A tyrosine, set in a helix beside an isoleucine, was the most distinctive residue of the site considered here, on a DUF1320 domain-containing protein from a Nitrososphaeria archaeon. The binder was a nanobody of 117 residues. All structures and binding outcomes below were predicted by computer, not measured.

Target sequence: MYVRYASKSMVIERLVPNPSERLEFENIYGADIESKLQAADAFIDAMLQGYVDVPLNDPPRILMEAAADCAAALFLFDRKDVESARELMARCEKLVEVFRSRFRYFGLAGATE

Starting nanobody: QVQLQESGGGLVQAGGSLRLSCAASGSISRIRDMGWYRQAPGKQRELVAVILVDGTKYADSVKGRFTISRDNAKNTVYLQMDSLRPEDTAVYYCNAYDFGGSISSYWGQGTQVTVSS

Here is the predicted structure of the unmutated complex.
């Protein structure tokens, strides 16, 4: 399983404030977190389409932070913590928008279809 | 505030069976993931089984012998322990994660399981 933007540890740090509990959390939830990271990568690539070539080989820190936020949000949606999940999802989207604002939109190929 | 109450522990001969129960009470509306851990004297607490939103997970040492299940109407999780061995002797603890606002874990007080040879 390939995770390109964020690591499991970045997600777990957002979900589990107490460091002493993180290893056990990863033991239980690691596979679910990996699945959420894959979904977050795809979501971010979709938001970047038309601004930069995706997938990025060396993603900047801002996108790593975004992917961790998005993955954490997806994890919490499954567990009905909707308020926390929405906050994290909004942060993810904002970070991606800030990153892509540096680039001119060149990919209207989808829009011309 | 979540309270967890274990029951069903006791003394049993090797090859026997026990069924542990853990009843959750209090502010339990966001309790989705529950499980069992155990701690033998002089050893670290270890995962036995968990029942999660997306499935179950078992320690390798108990696969095929223990079964975790849940009765959502009673907010109770069960651990059916079959083919018990002396090495299963431990205090068994119920655990739950509350994902509301700030992630918190809750633990019961434990129930003793003793398997005689």
């Amino acid at each position: 399983m390939y995770v390109r933007y964020a690591s499991k540890s970045m997600v777990i740090e957002r979900l589990v404030p107490n460091p002493s509990e993180r290893l056990e959390f990863e033991n239980i939830y690691g596979a679910d977190i990996e699945s959420k990271l894959q979904a977050a990568d795809a979501f971010i690539d979709a938001m970047l389409q038309g601004y930069v070539d995706v997938p990025l080989n060396d993603p900047p820190r801002i996108l790593m932070e975004a992917a961790a936020d998005c993955a954490a949000a997806l994890f919490l949606f499954d567990r009905k913590d909707v308020e926390s999940a929405r906050e994290l999802m909004a942060r993810c989207e904002k970070l991606v928008e800030v990153f892509r604002s540096r680039f001119r939109y060149f990919g209207l190929a989808g829009a011309t279809e | 505030q979540v309270q967890l109450q274990e029951s069903g522990g006791g003394l049993v001969q090797a090859g026997g069976s026990l069924r542990l129960s853990c009843a959750a009470s209090g502010s339990i509306s966001r309790i989705r993931d529950m499980g069992w851990y155990r701690q033998a004297p002089g050893k670290q607490r270890e995962l036995v089984a968990v029942i999660l939103v997306d499935g179950t997970k078992y320690a390798d040492s108990v696969k095929g012998r223990f079964t975790i299940s849940r009765d959502n109407a009673k907010n109770t999780v069960y651990l059916q322990m079959d083919s018990l061995r002396p090495e299963d002797t431990a205090v068994y603890y119920c655990n739950a994660y509350d994902f509301g606002g700030s992630i918190s874990s809750y633990w019961g007080q434990g129930t003793q399981v003793t398997v005689s040879s």

Residues are numbered sequentially along each chain, not by an antibody convention. Each step altered the template, meaning the best design so far, and was judged against it.

The first step made the substitution D33Y in the binder's CDR1 loop. The starting design had no reliable placement on the target, so the aspartate had no assignable partners. D33Y appeared to impair predicted binding. The variant also lacked a settled position, leaving no contacts to explain the cost of trading a charge for an aromatic ring.

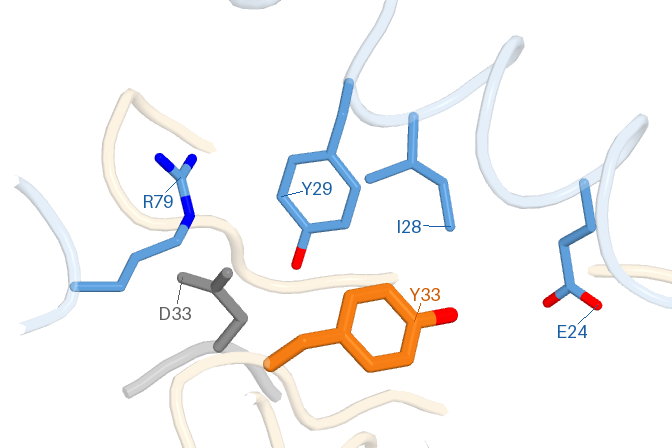
D33Y is shown with the old side chain in gray, the new one in orange, and target residues E24, I28, Y29 and R79 in blue. The close-ups each come from a single predicted structure, whose polar contacts are dashed; a bond that most other predictions lack is treated as absent in the text.

The substitution I103V shortened a CDR3 side chain whose partners were likewise unknown. Once it was in the sequence, expected affinity was about the same. The chemical change was modest, the placement stayed uncertain, and isoleucine was retained.

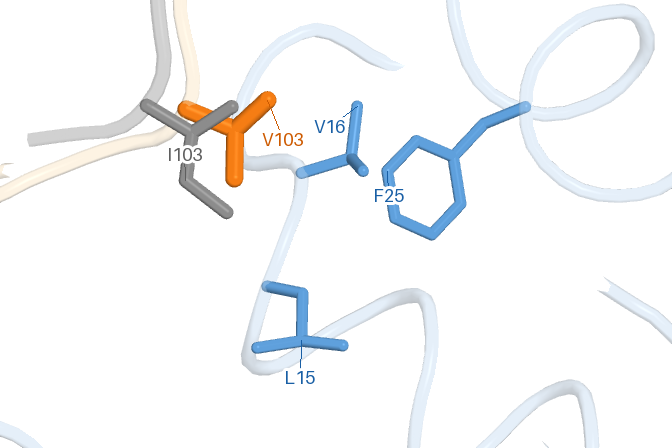
I103V is shown with target residues L15, V16 and F25.

The next step combined R30Y in CDR1 with G101S and S105Y in CDR3, all at positions without defined contacts. For this set, the computed verdict was unfavorable. Tyrosines are common in antibody interfaces, but these brought no credible complex, and no single substitution could be blamed.

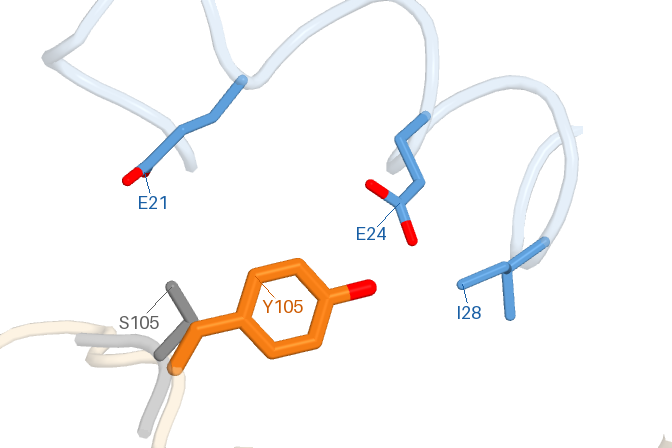
S105Y is shown with target residues E21, E24 and I28.

K57N in CDR2 was then joined with F99Y and G101N in CDR3, again with no known contacts to lose. Together they appeared to weaken modelled binding. The docking remained too uncertain to suggest why.

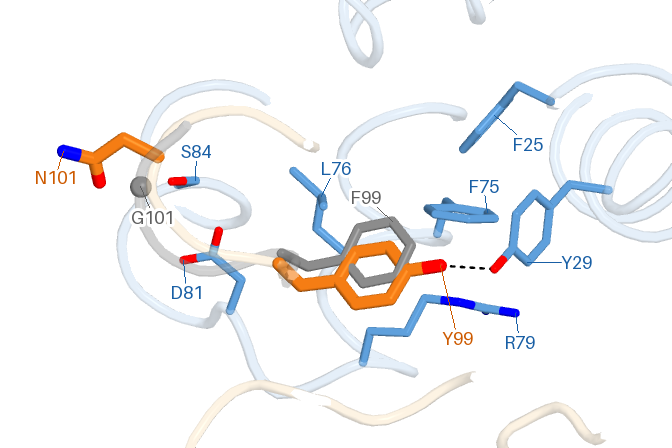
F99Y and G101N are shown with target residues including F25, Y29, F75, R79 and D81.

D33R reversed the charge of the CDR1 aspartate, whose partners were still undefined. With arginine in the sequence, predicted affinity was lower, and no dependable placement emerged. Both replacements of D33 had now fared worse, suggesting that its small size or negative charge mattered.

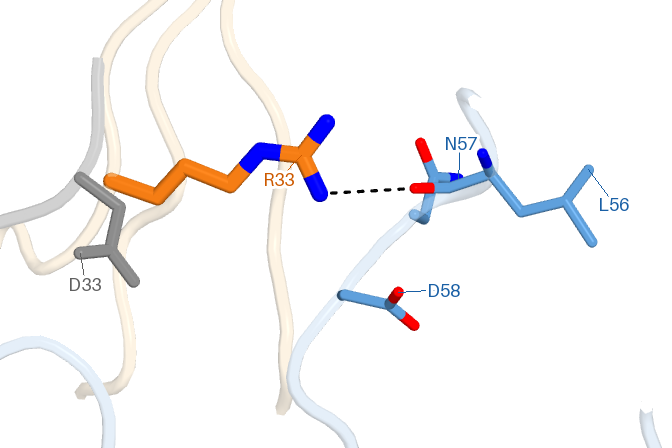
D33R is shown with target residues L56, N57 and D58, with the old binder laid onto the new pose.

The starting design, still the template, next received L52K and K57Q in CDR2 and G101Q in CDR3. None of the old residues had established contacts. The predicted verdict on the combination was favorable, and it became the template.

The nanobody now adopted a well-defined position. Its K52 formed a salt bridge with target D32, hydrogen-bonded to the backbone of target I28 and lay against target Y29. Lysine suits such a spot because its hydrocarbon stem can rest on a ring while its charged tip reaches polar partners. Binder Q57 hydrogen-bonded to the backbone of target N27, whereas Q101 found no lasting partner. These contacts pointed toward CDR2, although the step isolated none of the substitutions.

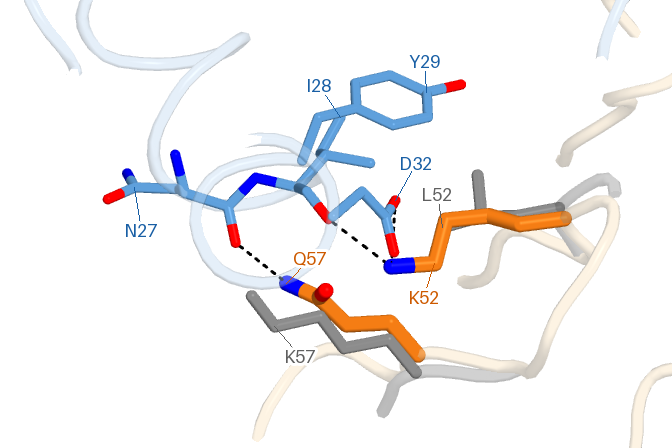
L52K and K57Q are shown with target residues N27, I28, Y29 and D32.

V50Y enlarged a CDR2 residue that rested against target I28. The substitution appeared to improve predicted binding and was carried forward. Y50 kept the contact with I28, while binder Y97 gained a hydrogen bond to the backbone of target F25. The broad ring may have covered the isoleucine more fully and adjusted how CDR3 was seated.

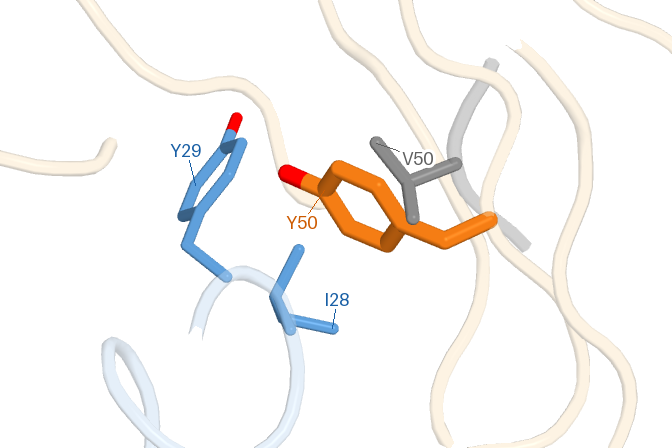
V50Y is shown with target residues I28 and Y29.

K52D replaced the lysine that engaged target I28, Y29 and D32. Once aspartate was in place, expected affinity was far lower. D52 still touched target Y29 and formed a salt bridge with target R79, and binder W107 reached target E24. However, the bridge to D32 and the backbone hydrogen bond were gone. A short acid probably fitted poorly near the acidic D32, and the template kept its lysine.

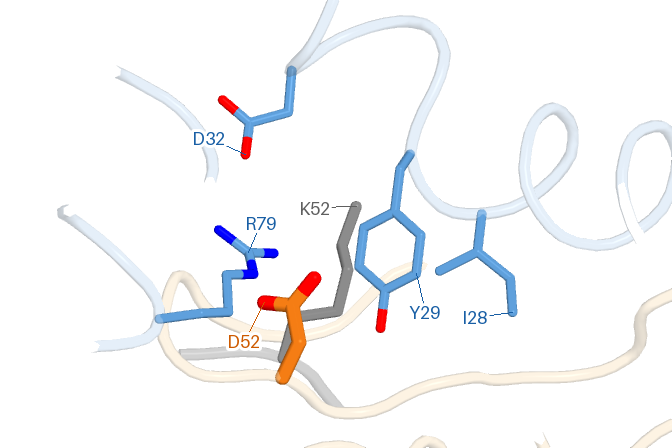
K52D is shown with target residues I28, Y29, D32 and R79.

Y50D exchanged the ring lying on target I28 for a carboxylate. Here the computed verdict was strongly unfavorable, and the nanobody could no longer be placed reliably. Valine and tyrosine had both offered the isoleucine a nonpolar surface, whereas aspartate would likely have had to shed water with no compensating partner.

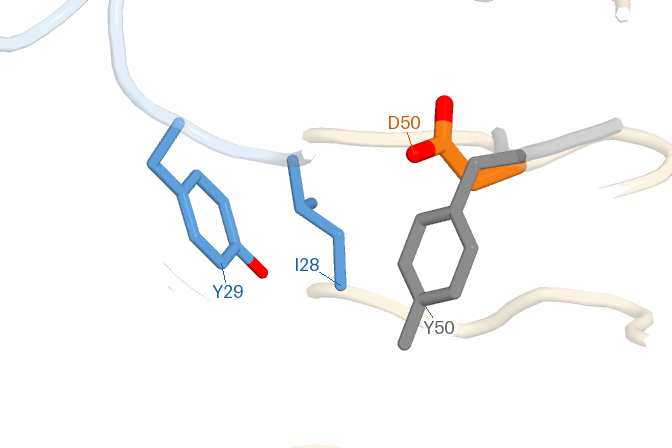
Y50D is shown with target residues I28 and Y29.

The following step combined K52I, F99W and I103L. In the template, K52 engaged target I28, Y29 and D32, F99 nestled against target Y29, F75 and R79, and I103 met target L15 and F25. The trio appeared to impair modelled binding severely, and the defined complex was lost. Removing the lysine was a plausible cause, given K52D, but the larger ring or differently branched leucine could also have fitted badly.

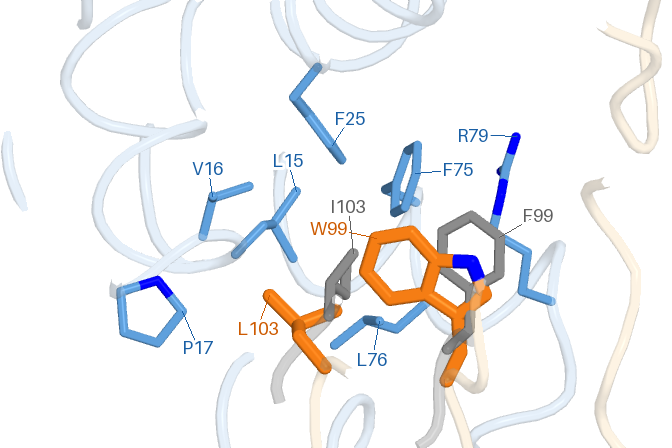
F99W and I103L are shown with target residues including L15, F25, F75, L76 and R79.

Y50V, Y97R and I103T were then made together. Y50 had covered target I28, Y97 had lain on target F25 and Y29 while bonding to the F25 backbone, and I103 had touched target L15 and F25. With all three in the sequence, predicted affinity was much lower, and no trustworthy placement remained. Valine at position 50 had earlier allowed a defined complex, so suspicion fell on bringing arginine and threonine to a hydrophobic surface, though the effects were not separated.

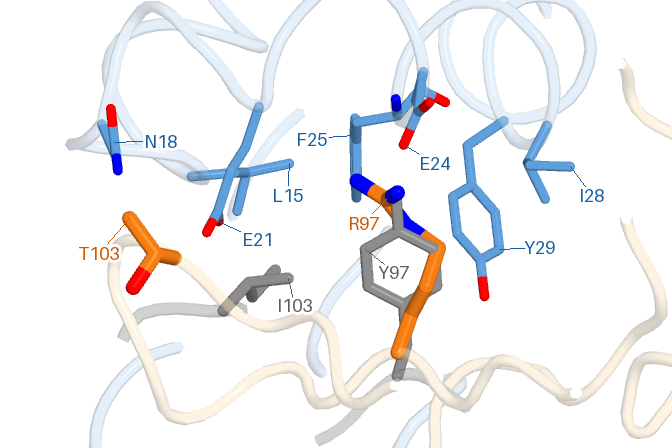
I103T and Y97R are shown with target residues including L15, E24, F25 and Y29, with the variant laid onto the earlier design's pose.

V53D put an acid in place of a CDR2 valine that leaned on target R79. The computed verdict was essentially neutral. D53 made no persistent target contact despite the arginine's opposite charge, while binder I103 gained a backbone-to-backbone hydrogen bond with target L15 and a contact with target F75. Gains and losses may have balanced, and the template retained valine.

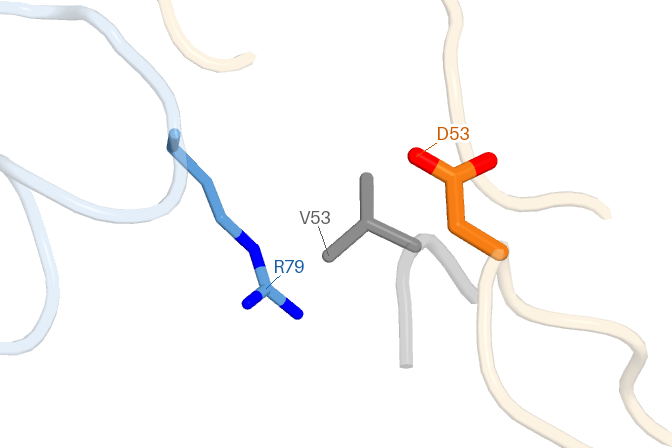
V53D is shown with target residue R79.

D98A removed a CDR3 carboxylate that had no stable contact with the target. It appeared to strengthen predicted binding and entered the template. Alanine made no stable contact either, but binder R32, previously close to the like charge of target K80, now packed against target R79 and K80 and hydrogen-bonded to the R79 backbone. Binder S102 lost its contact with target P17. The benefit was probably indirect, arising from a rearrangement of the loops.

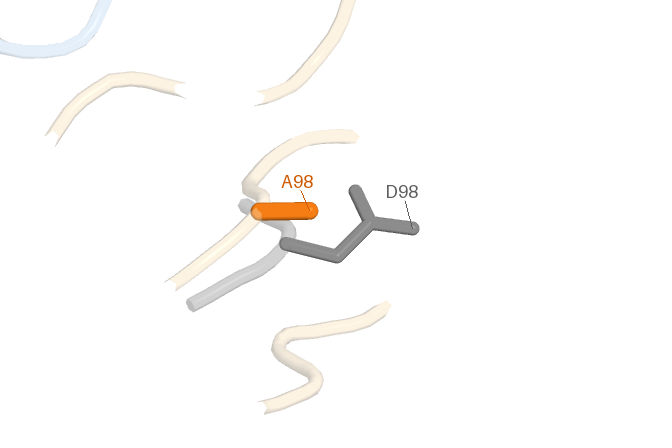
D98A is shown with no target residue near enough to be drawn.

Q101G restored the original glycine where glutamine only grazed target D81. Once it was in the sequence, expected affinity was higher, and this design became the template. Glycine also just brushed D81, while binder K52 added packing against target D32. The local contacts did not explain the gain, though glycine may have eased a turn in CDR3. The reversal suggested that G101Q had merely accompanied useful changes when it was first accepted.

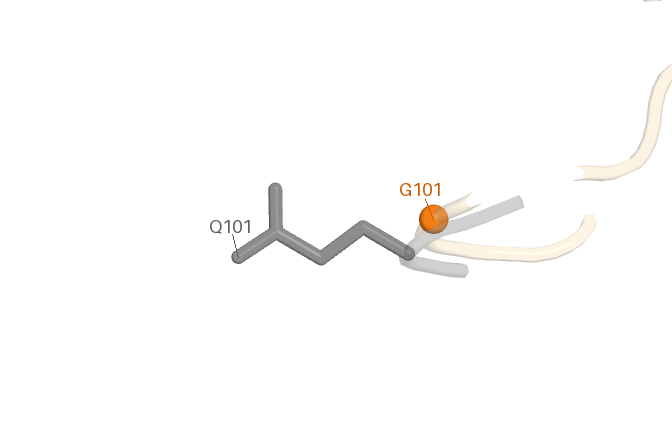
Q101G is shown with no target residue within drawing distance.

R30K exchanged one basic residue for another at a CDR1 position with no regular target partner. The modelled verdict was about neutral, so arginine stayed. K30 found no partner either. A hydrogen bond from the binder's G101 backbone to target D81 and a contact between binder W107 and target E24 appeared without evident benefit.

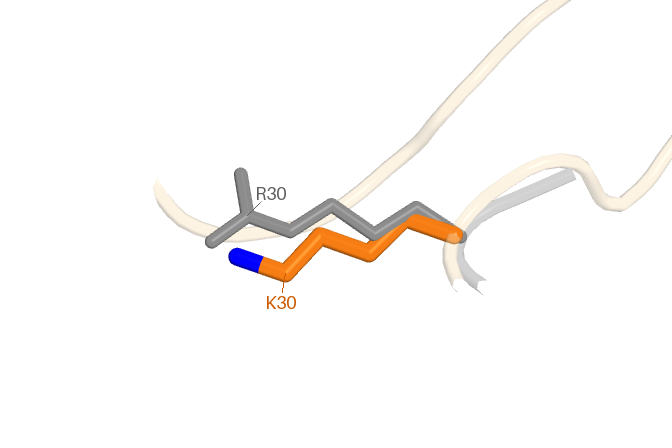
R30K is shown with no target residue close enough to appear.

D33V replaced an aspartate that, in this template, rested on target Y29, hydrogen-bonded to it and formed a salt bridge with target R79. The substitution appeared to impair predicted binding greatly, and the variant had no reliable placement. Valine is similar in size but can make neither polar interaction. Together with the earlier losses for tyrosine and arginine, this suggested a need for the carboxylate itself.

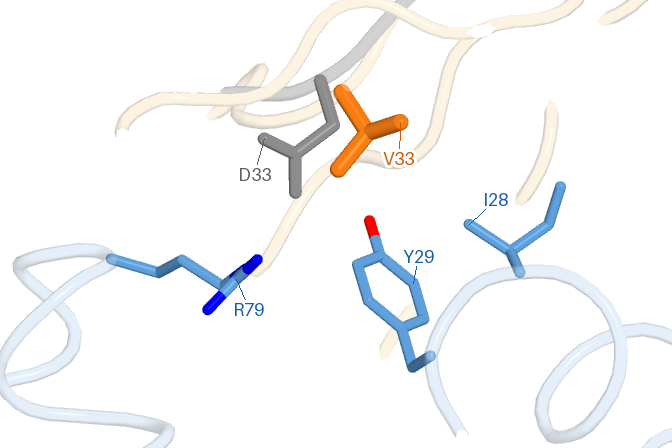
D33V is shown with target residues I28, Y29 and R79, with the variant laid onto the earlier design's pose.

The best design overall was the template produced by Q101G, which differed from the start by V50Y, L52K, K57Q and D98A. It had a confidently modelled interface and far better predicted binding than the starting nanobody.

Final nanobody: QVQLQESGGGLVQAGGSLRLSCAASGSISRIRDMGWYRQAPGKQRELVAYIKVDGTQYADSVKGRFTISRDNAKNTVYLQMDSLRPEDTAVYYCNAYAFGGSISSYWGQGTQVTVSS

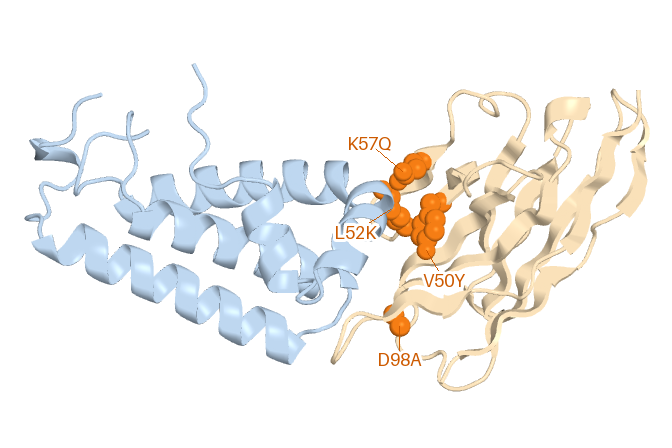
The whole final complex is shown with the target in pale blue, the binder in pale orange and the side chains that differ from the start as orange spheres.

The predictions favored a binder that surrounded target Y29 with nonpolar packing and matched charges. They preferred aspartate at binder position 33, facing target Y29 and R79, and lysine at 52, facing target D32 and the I28 backbone. Tyrosine at 50 covered target I28 alongside framework residues Y37 and L47. In CDR3, the aromatic Y97 and F99 and the aliphatic I103 spanned target L15, F25, Y29, F75 and L76, although positions 97 and 99 were never varied alone. Binder R32, Q57 and G100 added hydrogen bonds to target R79, N27 and D81, respectively.

Away from the main contacts, the predictions favored alanine over aspartate at binder position 98 and glycine over glutamine at 101, and were indifferent to R30K and V53D. They disfavored replacing D33, placing an acid at 50 or 52 and, less certainly, putting charged or polar side chains on the hydrophobic face of CDR3.